# Reading a nanobody interface on a DUF1566 protein, swap by swap

The target is a DUF1566 domain-containing protein from Burkholderiales, and the binder is a nanobody. All structures and outcomes here are computed, and none comes from an experiment.

Target sequence: MQQVQIPPLAEGEVYVCSVGDRRGELTHLILLPGDNERASQPDQQKWAEEIKGGDLPTLAEHALMREHCPEEFKDAVYWSKRNDGDGFAWSTDFGSGIQYCDDEDDNFRARRVRRFKG

Starting nanobody: QVQLVESGGGLVQAGGSLRLSCVVSGSISNVYSMGWYRQAPGKQRELVAAISDSGSTKYVDSVKGRFTISKDNAKKTVYLQMNSLKPEDTADYFCNLKYKGDPLEMVWGQGTQVTVSS

Here is the predicted structure of the unmutated complex.
Amino acid sequence: MQQVQIPPLAEGEVYVCSVGDRRGELTHLILLPGDNERASQPDQQKWAEEIKGGDLPTLAEHALMREHCPEEFKDAVYWSKRNDGDGFAWSTDFGSGIQYCDDEDDNFRARRVRRFKG
Amino acid sequence: QVQLVESGGGLVQAGGSLRLSCVVSGSISNVYSMGWYRQAPGKQRELVAAISDSGSTKYVDSVKGRFTISKDNAKKTVYLQMNSLKPEDTADYFCNLKYKGDPLEMVWGQGTQVTVSS
Repeated sequence: MQQVQIPPLAEGEVYVCSVGDRRGELTHLILLPGDNERASQPDQQKWAEEIKGGDLPTLAEHALMREHCPEEFKDAVYWSKRNDGDGFAWSTDFGSGIQYCDDEDDNFRARRVRRFKG
Repeated sequence: QVQLVESGGGLVQAGGSLRLSCVVSGSISNVYSMGWYRQAPGKQRELVAAISDSGSTKYVDSVKGRFTISKDNAKKTVYLQMNSLKPEDTADYFCNLKYKGDPLEMVWGQGTQVTVSS
């Protein structure tokens, strides 16, 4: 049985899972420490990028984290990386699991991730 | 405890009109955004229209010119006037309020079905 190679984790980081694409390439999803106070989606994106390699999660990554590490999130709405560029962006309600398109200027929480190929 | 009650949904032929109403039981003093969202079978819930506490409005492109959001703060009611309805407008429509500050972040209604027949 082949074992997945996981990068060393810094203090407070949480390994979420590894996702293979159609070519068999794995991406490892790492949840970074911090749960930011409510702000607009663009401000949360800037906050996420303050850590090298940091980024907001995709909607799919939110679903994976809600499945694998729900304890790492509050019962609240969190901004995702998806911004359509027309004043709308997407979020996940971690209490219900509902994902929806909203005004990018709405104030929601965020957590940030980093991704590692390998 | 805040509750939202939607009404005005139903079956309508293409080209027709409906007016949705959402009555709020509870305080609206800390609400910064009131909105209508829709969810068709097999699709994610999406913002249709929003109105801020100052009266500024925002619409998704597919409904601009056809739908009008409005509010009556004295009646604690949010409206969605839907004109020139199309079959692709068929969905469950949900009212939503977003609040400033903690702990209350947002509240959803239970929804009202709109079905547009060709």

Numbering runs sequentially along each chain, without an antibody scheme. The target's site combines an acidic stretch, Asp102 to Asp106, with nonpolar surfaces at Val77, Phe88, Tyr100 and Phe108 and a positive charge at Arg38. The nanobody meets it with its three variable loops, CDR1 to CDR3, and part of its framework.

Each design carries swaps in the binder and is compared with the parent, the best design so far.

## Lys58Ser, Tyr99Phe, Lys100Tyr and Gly101Tyr

Evaluate these four swaps: better binder, worse binder, or equivalent? Worse, by prediction, and the starting design remains the parent.

In the parent, CDR2's Lys58 forms a salt bridge with target Asp103 and lies against target Gly87 and Phe88. The other three positions, in CDR3, sit by target Arg38. The variant has no reliable pose. Serine's lack of reach and charge is a plausible cause, though any of the swaps could contribute.

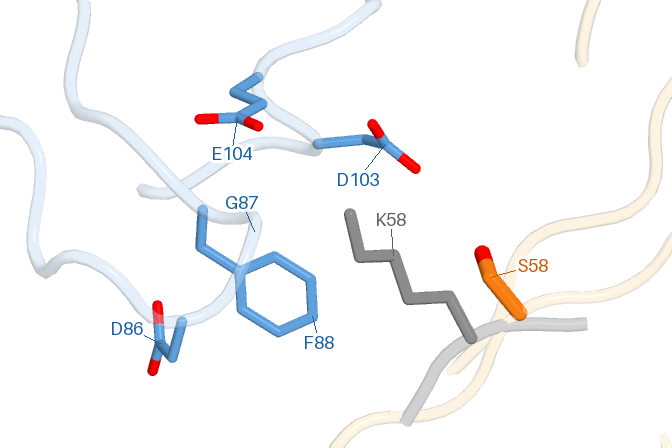
Lys58Ser near target Gly87, Phe88 and Asp103, with the old side chain gray, the new one orange and target residues blue. The close-ups each come from a single predicted structure, whose polar contacts are dashed; the text follows the consensus of the predictions, so the two can differ.

## Gly101Glu and Glu105Asp

How do Gly101Glu and Glu105Asp look for binding? Unremarkable, with predicted binding about the same, so the parent stays.

In CDR3, the shorter Asp105 keeps glutamate's hydrogen bond to the backbone of target Val77 and gains a salt bridge with target Arg38. However, position 101 loses its backbone hydrogen bond to that arginine, and binder Met106 leaves target Val77. Gains and losses may cancel.

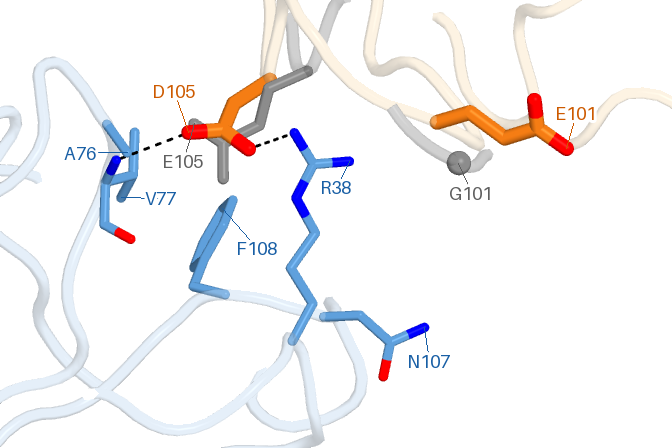
Glu105Asp and Gly101Glu, with target Arg38, Ala76, Val77 and Phe108.

## Lys98Leu and Glu105Ser

Are Lys98Leu and Glu105Ser tolerated without loss of affinity? No, predicted affinity falls, and both are dropped.

CDR3's Lys98 pairs with target Asp102 and Asp106, while binder Glu105 rests against target Arg38, Val77 and Phe108. Both replacements are uncharged, and no convincing pose emerges, which suggests that at least one of these charged side chains matters.

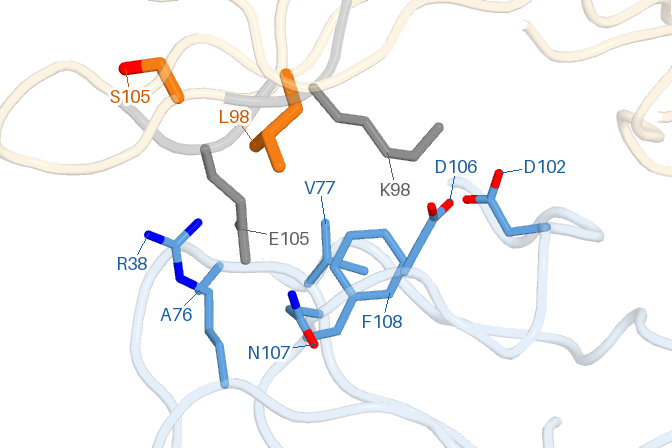
Lys98Leu and Glu105Ser laid onto the parent's pose, with target Arg38, Val77, Asp102 and Asp106.

## Tyr32Asp, Tyr99Phe, Gly101Asp and Met106Arg

Does this set improve binding, or is it a liability? Neither; it is predicted to be about neutral, and the parent stands.

In CDR3, Arg106 gives up methionine's packing on target Val77 and Phe108, keeps target Tyr100, and takes over Lys98's salt bridge with target Asp102. CDR1's position 32 loses its contacts with target Asp106 and Asn107, perhaps offsetting any benefit. Binder positions 99 and 101 meet target Arg38 as before.

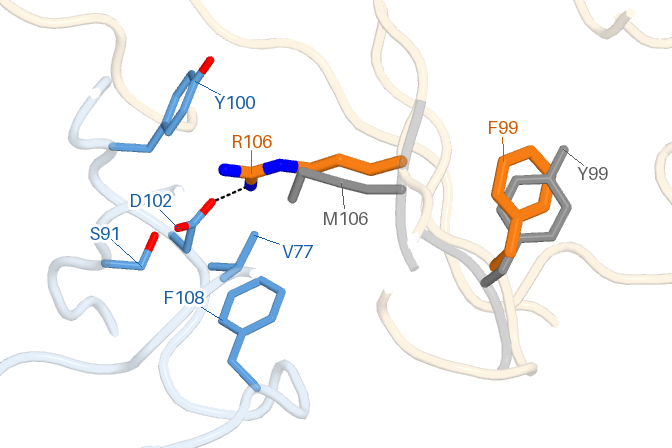
Met106Arg and Tyr99Phe, with target Val77, Tyr100, Asp102 and Phe108.

## Lys100Leu and Met106Arg

Evaluate Lys100Leu with Met106Arg: better, worse, or equivalent? A better binder in the prediction, and this design becomes the parent.

Arg106 again replaces Lys98 as the salt-bridge partner of target Asp102, this time touching both target Val77 and Tyr100. Arginine suits such a spot, with a stem that packs and a tip that carries charge. Leu100 only grazes the target, but removing a lysine near target Arg38 may ease repulsion. Either swap could account for the gain.

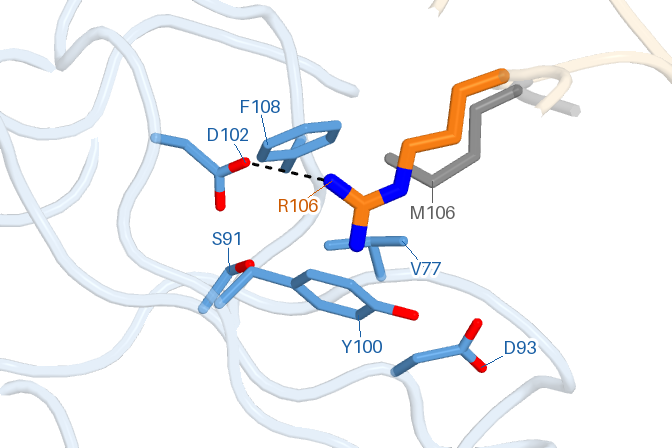
Met106Arg among target Val77, Tyr100, Asp102 and Phe108.

## Lys98Arg, Gly101Val, Asp102Glu and Glu105Gly

How do these four CDR3 swaps look for binding? Very poor; predicted binding deteriorates sharply, and none is kept.

The parent's Lys98 pairs with target Asp106, and its Gly101, Asp102 and Glu105 all engage target Arg38. The variant finds no dependable pose. Two swaps preserve charge but alter reach, valine restricts the backbone, and glycine removes the side chain at 105, so several causes are possible.

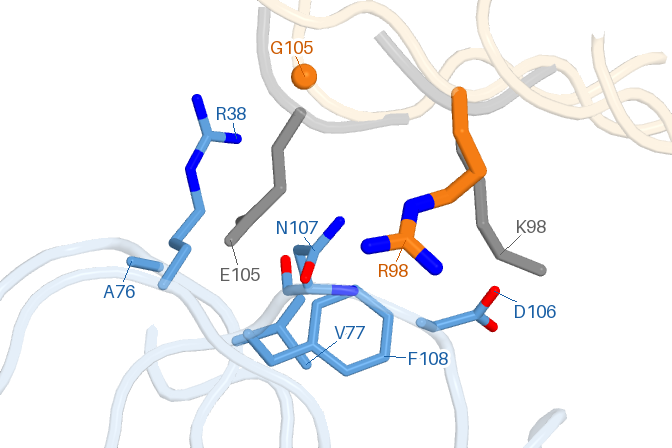
Lys98Arg and Glu105Gly laid onto the parent's pose, with target Arg38, Val77, Asp106 and Phe108.

## Ser29Asp, Tyr32Asp, Tyr99Leu and Glu105Asp

Are these swaps tolerated without loss of affinity? Yes, and predicted affinity even improves, making this the new parent.

Binder Asp105 adds a salt bridge with target Arg38 and packs against target Ala76, Val77 and Phe108. In CDR1, Asp32 hydrogen-bonds to target Asn107, despite lying near the like charge of target Asp106. Asp29 makes no lasting contact, and Leu99 only brushes the target.

Elsewhere, binder Ser33, Lys58 and Lys98 gain polar contacts with the acidic stretch, while the framework loses its backbone bonds to target Cys101. Tyr32Asp and Glu105Asp each appeared in a neutral design, so the benefit may depend on the combination.

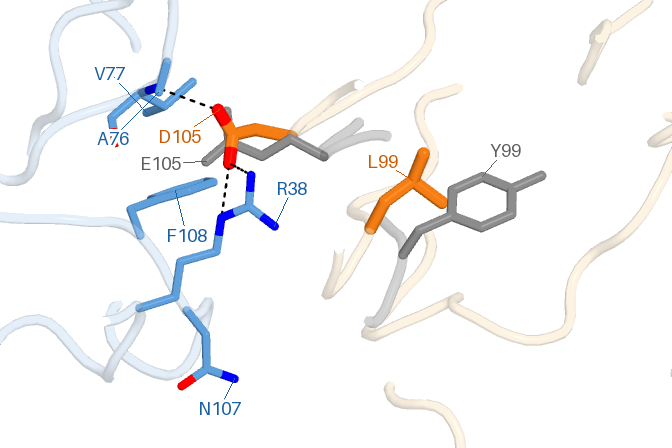
Glu105Asp and Tyr99Leu, with target Arg38, Ala76, Val77 and Phe108.

## Gly101Asp and Asp105Glu

Do Gly101Asp and Asp105Glu improve binding, or are they a liability? They are a severe predicted liability, and the parent is retained.

Both CDR3 positions lose steady contact with the target, including their bonds to its Arg38. Yet earlier designs accommodated both residues. The contacts do not explain the difference, though the parent's other swaps may have changed what fits.

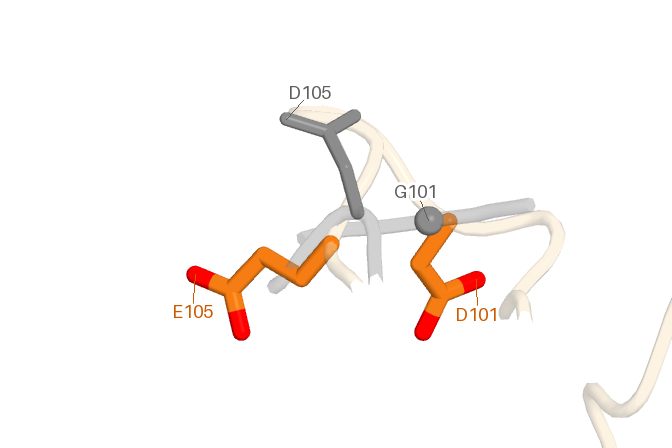
Asp105Glu and Gly101Asp, with the parent laid onto the new pose and no target residue near enough to draw.

## Lys58Ser, Lys98Leu, Gly101Thr and Arg106Phe

Evaluate this set: better, worse, or equivalent? It is predicted to be a far worse binder and is discarded.

The parent's Lys58, Lys98 and Arg106 together form salt bridges with target Asp102, Asp103, Asp105 and Asp106. Removing all three charges probably explains why no credible pose remains, although threonine may also disturb the backbone bond from position 101 to target Arg38.

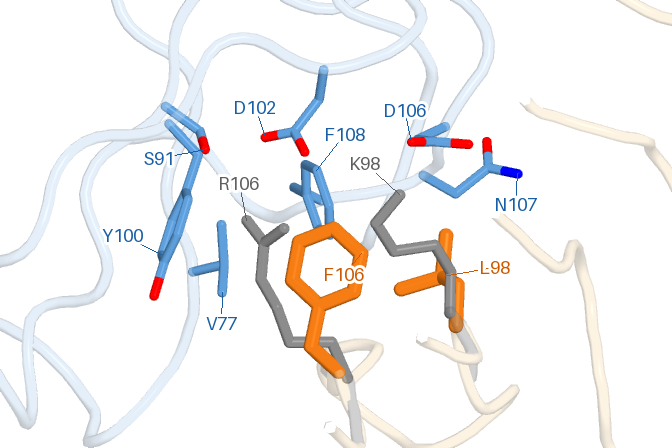
Arg106Phe and Lys98Leu laid onto the parent's pose, with target Tyr100, Asp102 and Asp106.

## Tyr59Leu and Asp105Tyr

How do Tyr59Leu and Asp105Tyr look for binding? Poor; modelled binding weakens, so the parent stays.

Tyr105 packs against target Arg38, Val77 and Phe108 but lacks aspartate's salt bridge and hydrogen bond. Binder Asp102 also loses its bridge to target Arg38. CDR2's position 59 just skims target Phe88 either way, so the likelier lesson is that packing at 105 cannot replace the polar contacts.

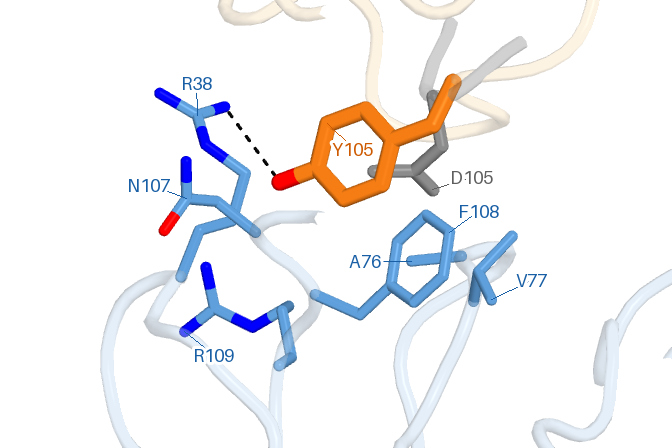
Asp105Tyr beside target Arg38, Val77 and Phe108.

## Ala50Asn and Tyr59Phe

Are Ala50Asn and Tyr59Phe tolerated without loss of affinity? Yes, and computed affinity rises; both pass into the new parent.

In CDR2, Ala50 hardly reaches target Asp103, whereas Asn50 packs against it and hydrogen-bonds to both it and target Asp106. A small amide can donate bonds to neighboring carboxylates with little crowding. Phe59 remains peripheral, so asparagine is the likelier contributor, even though binder Lys98 loses its bridge to target Asp102.

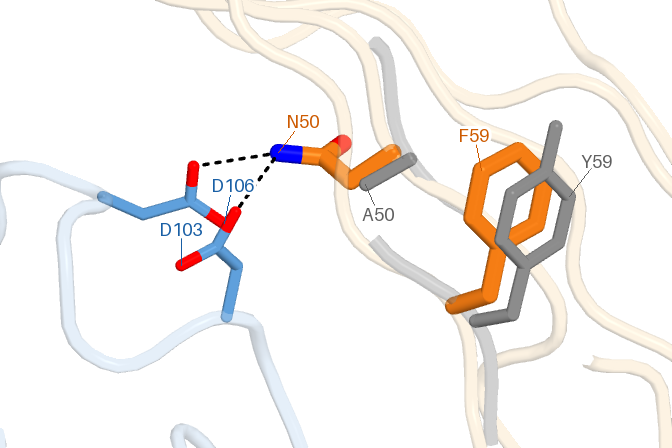
Ala50Asn and Tyr59Phe, with target Asp103 and Asp106.

## Ser33Asp and Asp105Asn

Do Ser33Asp and Asp105Asn improve binding, or are they a liability? They are a major liability in the prediction, and neither is kept.

CDR1's Ser33 hydrogen-bonds to target Asp106, whereas Asp33 ends up near the like charge of target Asp102. Binder Asn105 loses the salt bridge with target Arg38 and holds no steady contact. The pose shifts, and binder Asp32 leaves target Asn107. Added repulsion and lost attraction may both contribute.

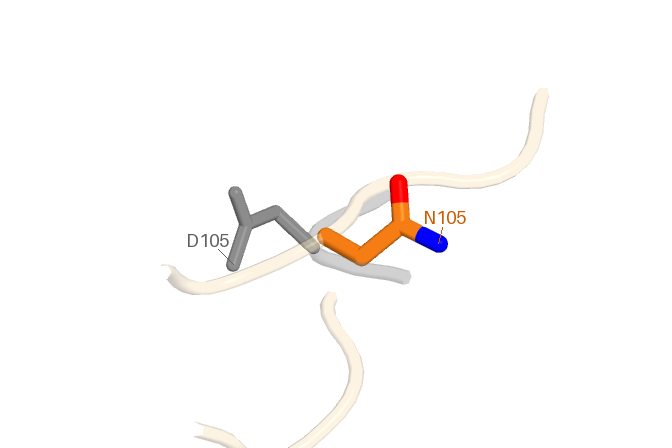
Asp105Asn, with the parent laid onto the new pose and no target residue within drawing range.

## Lys58His and Arg106Asp

Evaluate Lys58His with Arg106Asp: better, worse, or equivalent? Far worse, by prediction, leaving the parent in place.

Histidine is shorter and mostly uncharged, a poor substitute for the lysine that bridges target Asp103 and Asp105. At binder position 106, an acid replaces the partner of target Asp102. The variant has no trustworthy pose, consistent with a charge mismatch.

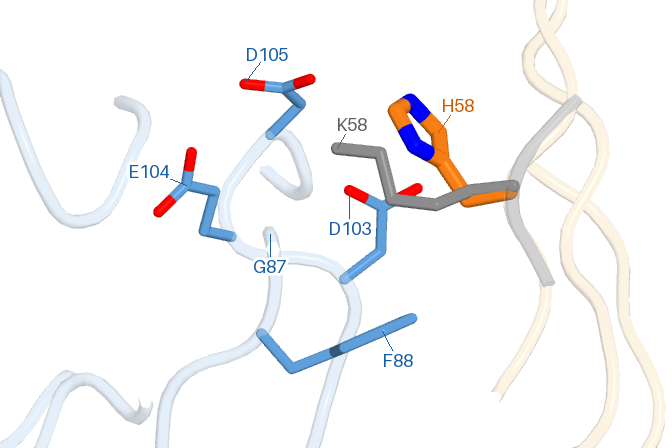
Lys58His laid onto the parent's pose, with target Phe88, Asp103 and Asp105.

## Lys58Met, Phe59Leu, Pro103Val and Leu104Phe

How do these four swaps look for binding? Very poor; expected binding drops steeply, and they are set aside.

Methionine roughly matches Lys58's length but cannot form its salt bridges with the target. Binder positions 59, 103 and 104 make little or no contact in the parent. No reliable pose is found, which points toward the missing charge, although losing proline could also reshape CDR3.

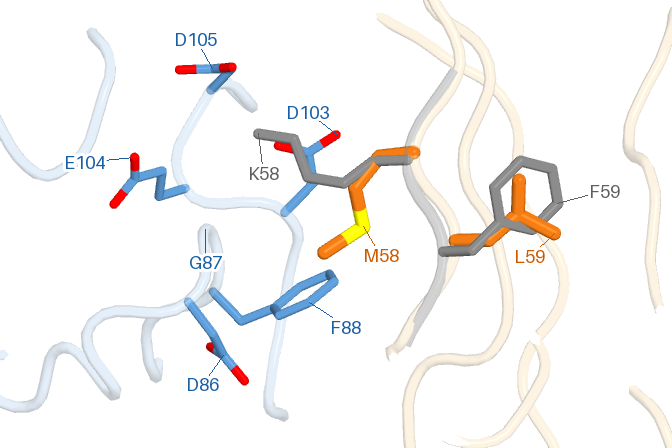
Lys58Met and Phe59Leu laid onto the parent's pose, with target Phe88, Asp103 and Asp105.

## Asn50Phe and Asp105Asn

Are Asn50Phe and Asp105Asn tolerated without loss of affinity? No, much of the predicted affinity is lost, and the parent stands.

The binder adopts a different pose. Its Phe50 lies against target Phe88, without asparagine's hydrogen bonds to target Asp103 and Asp106, and its Asn105 again loses hold of the target. The aromatic contact appears insufficient to replace these polar anchors.

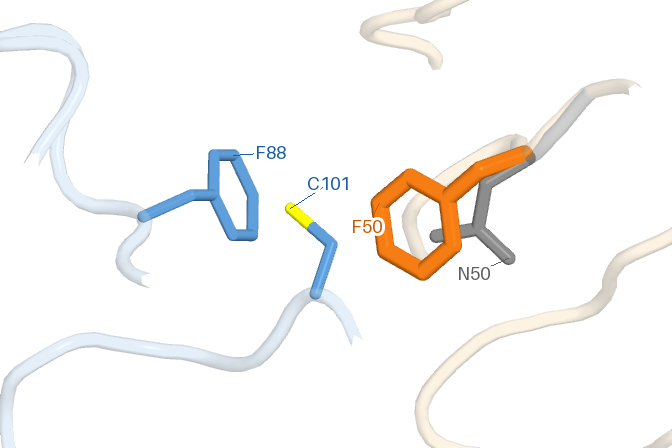
Asn50Phe beside target Phe88 and Cys101, with the parent laid onto the new pose.

## Asp32Lys and Asn50His

Do Asp32Lys and Asn50His improve binding, or are they a liability? They are a large predicted liability and are not carried forward.

Lys32 forms a salt bridge with target Asp106 but gives up the hydrogen bonds to target Asn107. His50 leaves the target's aspartates for its Phe88 and Cys101. The pose shifts, and binder Ser33 and Tyr37 lose their hydrogen bonds too. A new charge pair seemingly cannot offset a disrupted network.

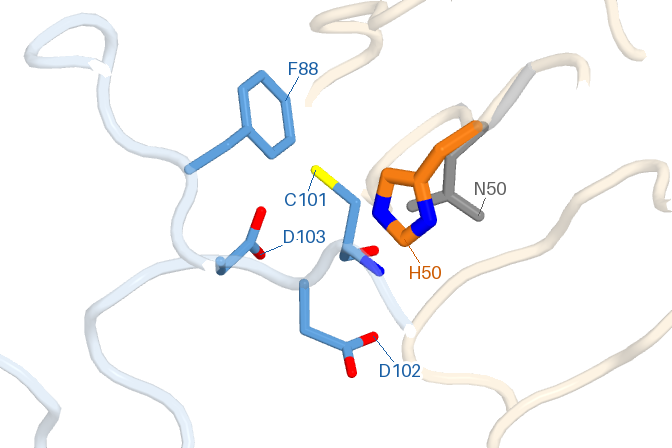
Asn50His near target Phe88, Cys101 and Asp103, with the parent laid onto the new pose.

## What this target wants from a binder

The best design carries Ser29Asp, Tyr32Asp, Ala50Asn, Tyr59Phe, Tyr99Leu, Lys100Leu, Glu105Asp and Met106Arg. It is predicted to bind far better than the start, with a confidently modelled interface.

Final nanobody: QVQLVESGGGLVQAGGSLRLSCVVSGSIDNVDSMGWYRQAPGKQRELVANISDSGSTKFVDSVKGRFTISKDNAKKTVYLQMNSLKPEDTADYFCNLKLLGDPLDRVWGQGTQVTVSS

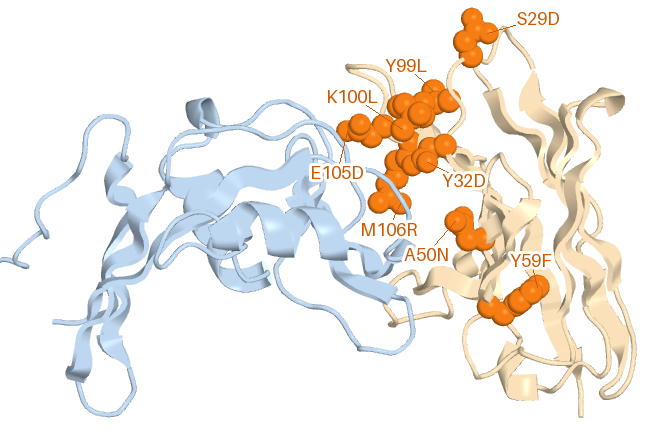
The final complex, with the target pale blue, the binder pale orange and side chains changed from the start as orange spheres.

The predictions favor long, positive side chains facing the target's acidic stretch: binder Lys58 at target Asp103 and Asp105, Lys98 at target Asp106, and Arg106 at target Asp102. They favor compact hydrogen-bonding residues alongside, with binder Ser33 and Asn50 meeting the aspartates and Asp32 meeting target Asn107.

Target Arg38 is matched by acids, binder Asp102 and Asp105, the latter also bonding to the backbone of target Val77. The framework supplies packing, with Leu47 and Val60 on target Phe88 and Arg45 and Trp108 on target Tyr100.

Because swaps always came in groups, individual preferences remain inferences. The predictions argue against replacing the binder's lysines at 58 and 98, putting an acid at 33 or 106, placing a bulky ring at 50, or removing the negative charge at 105.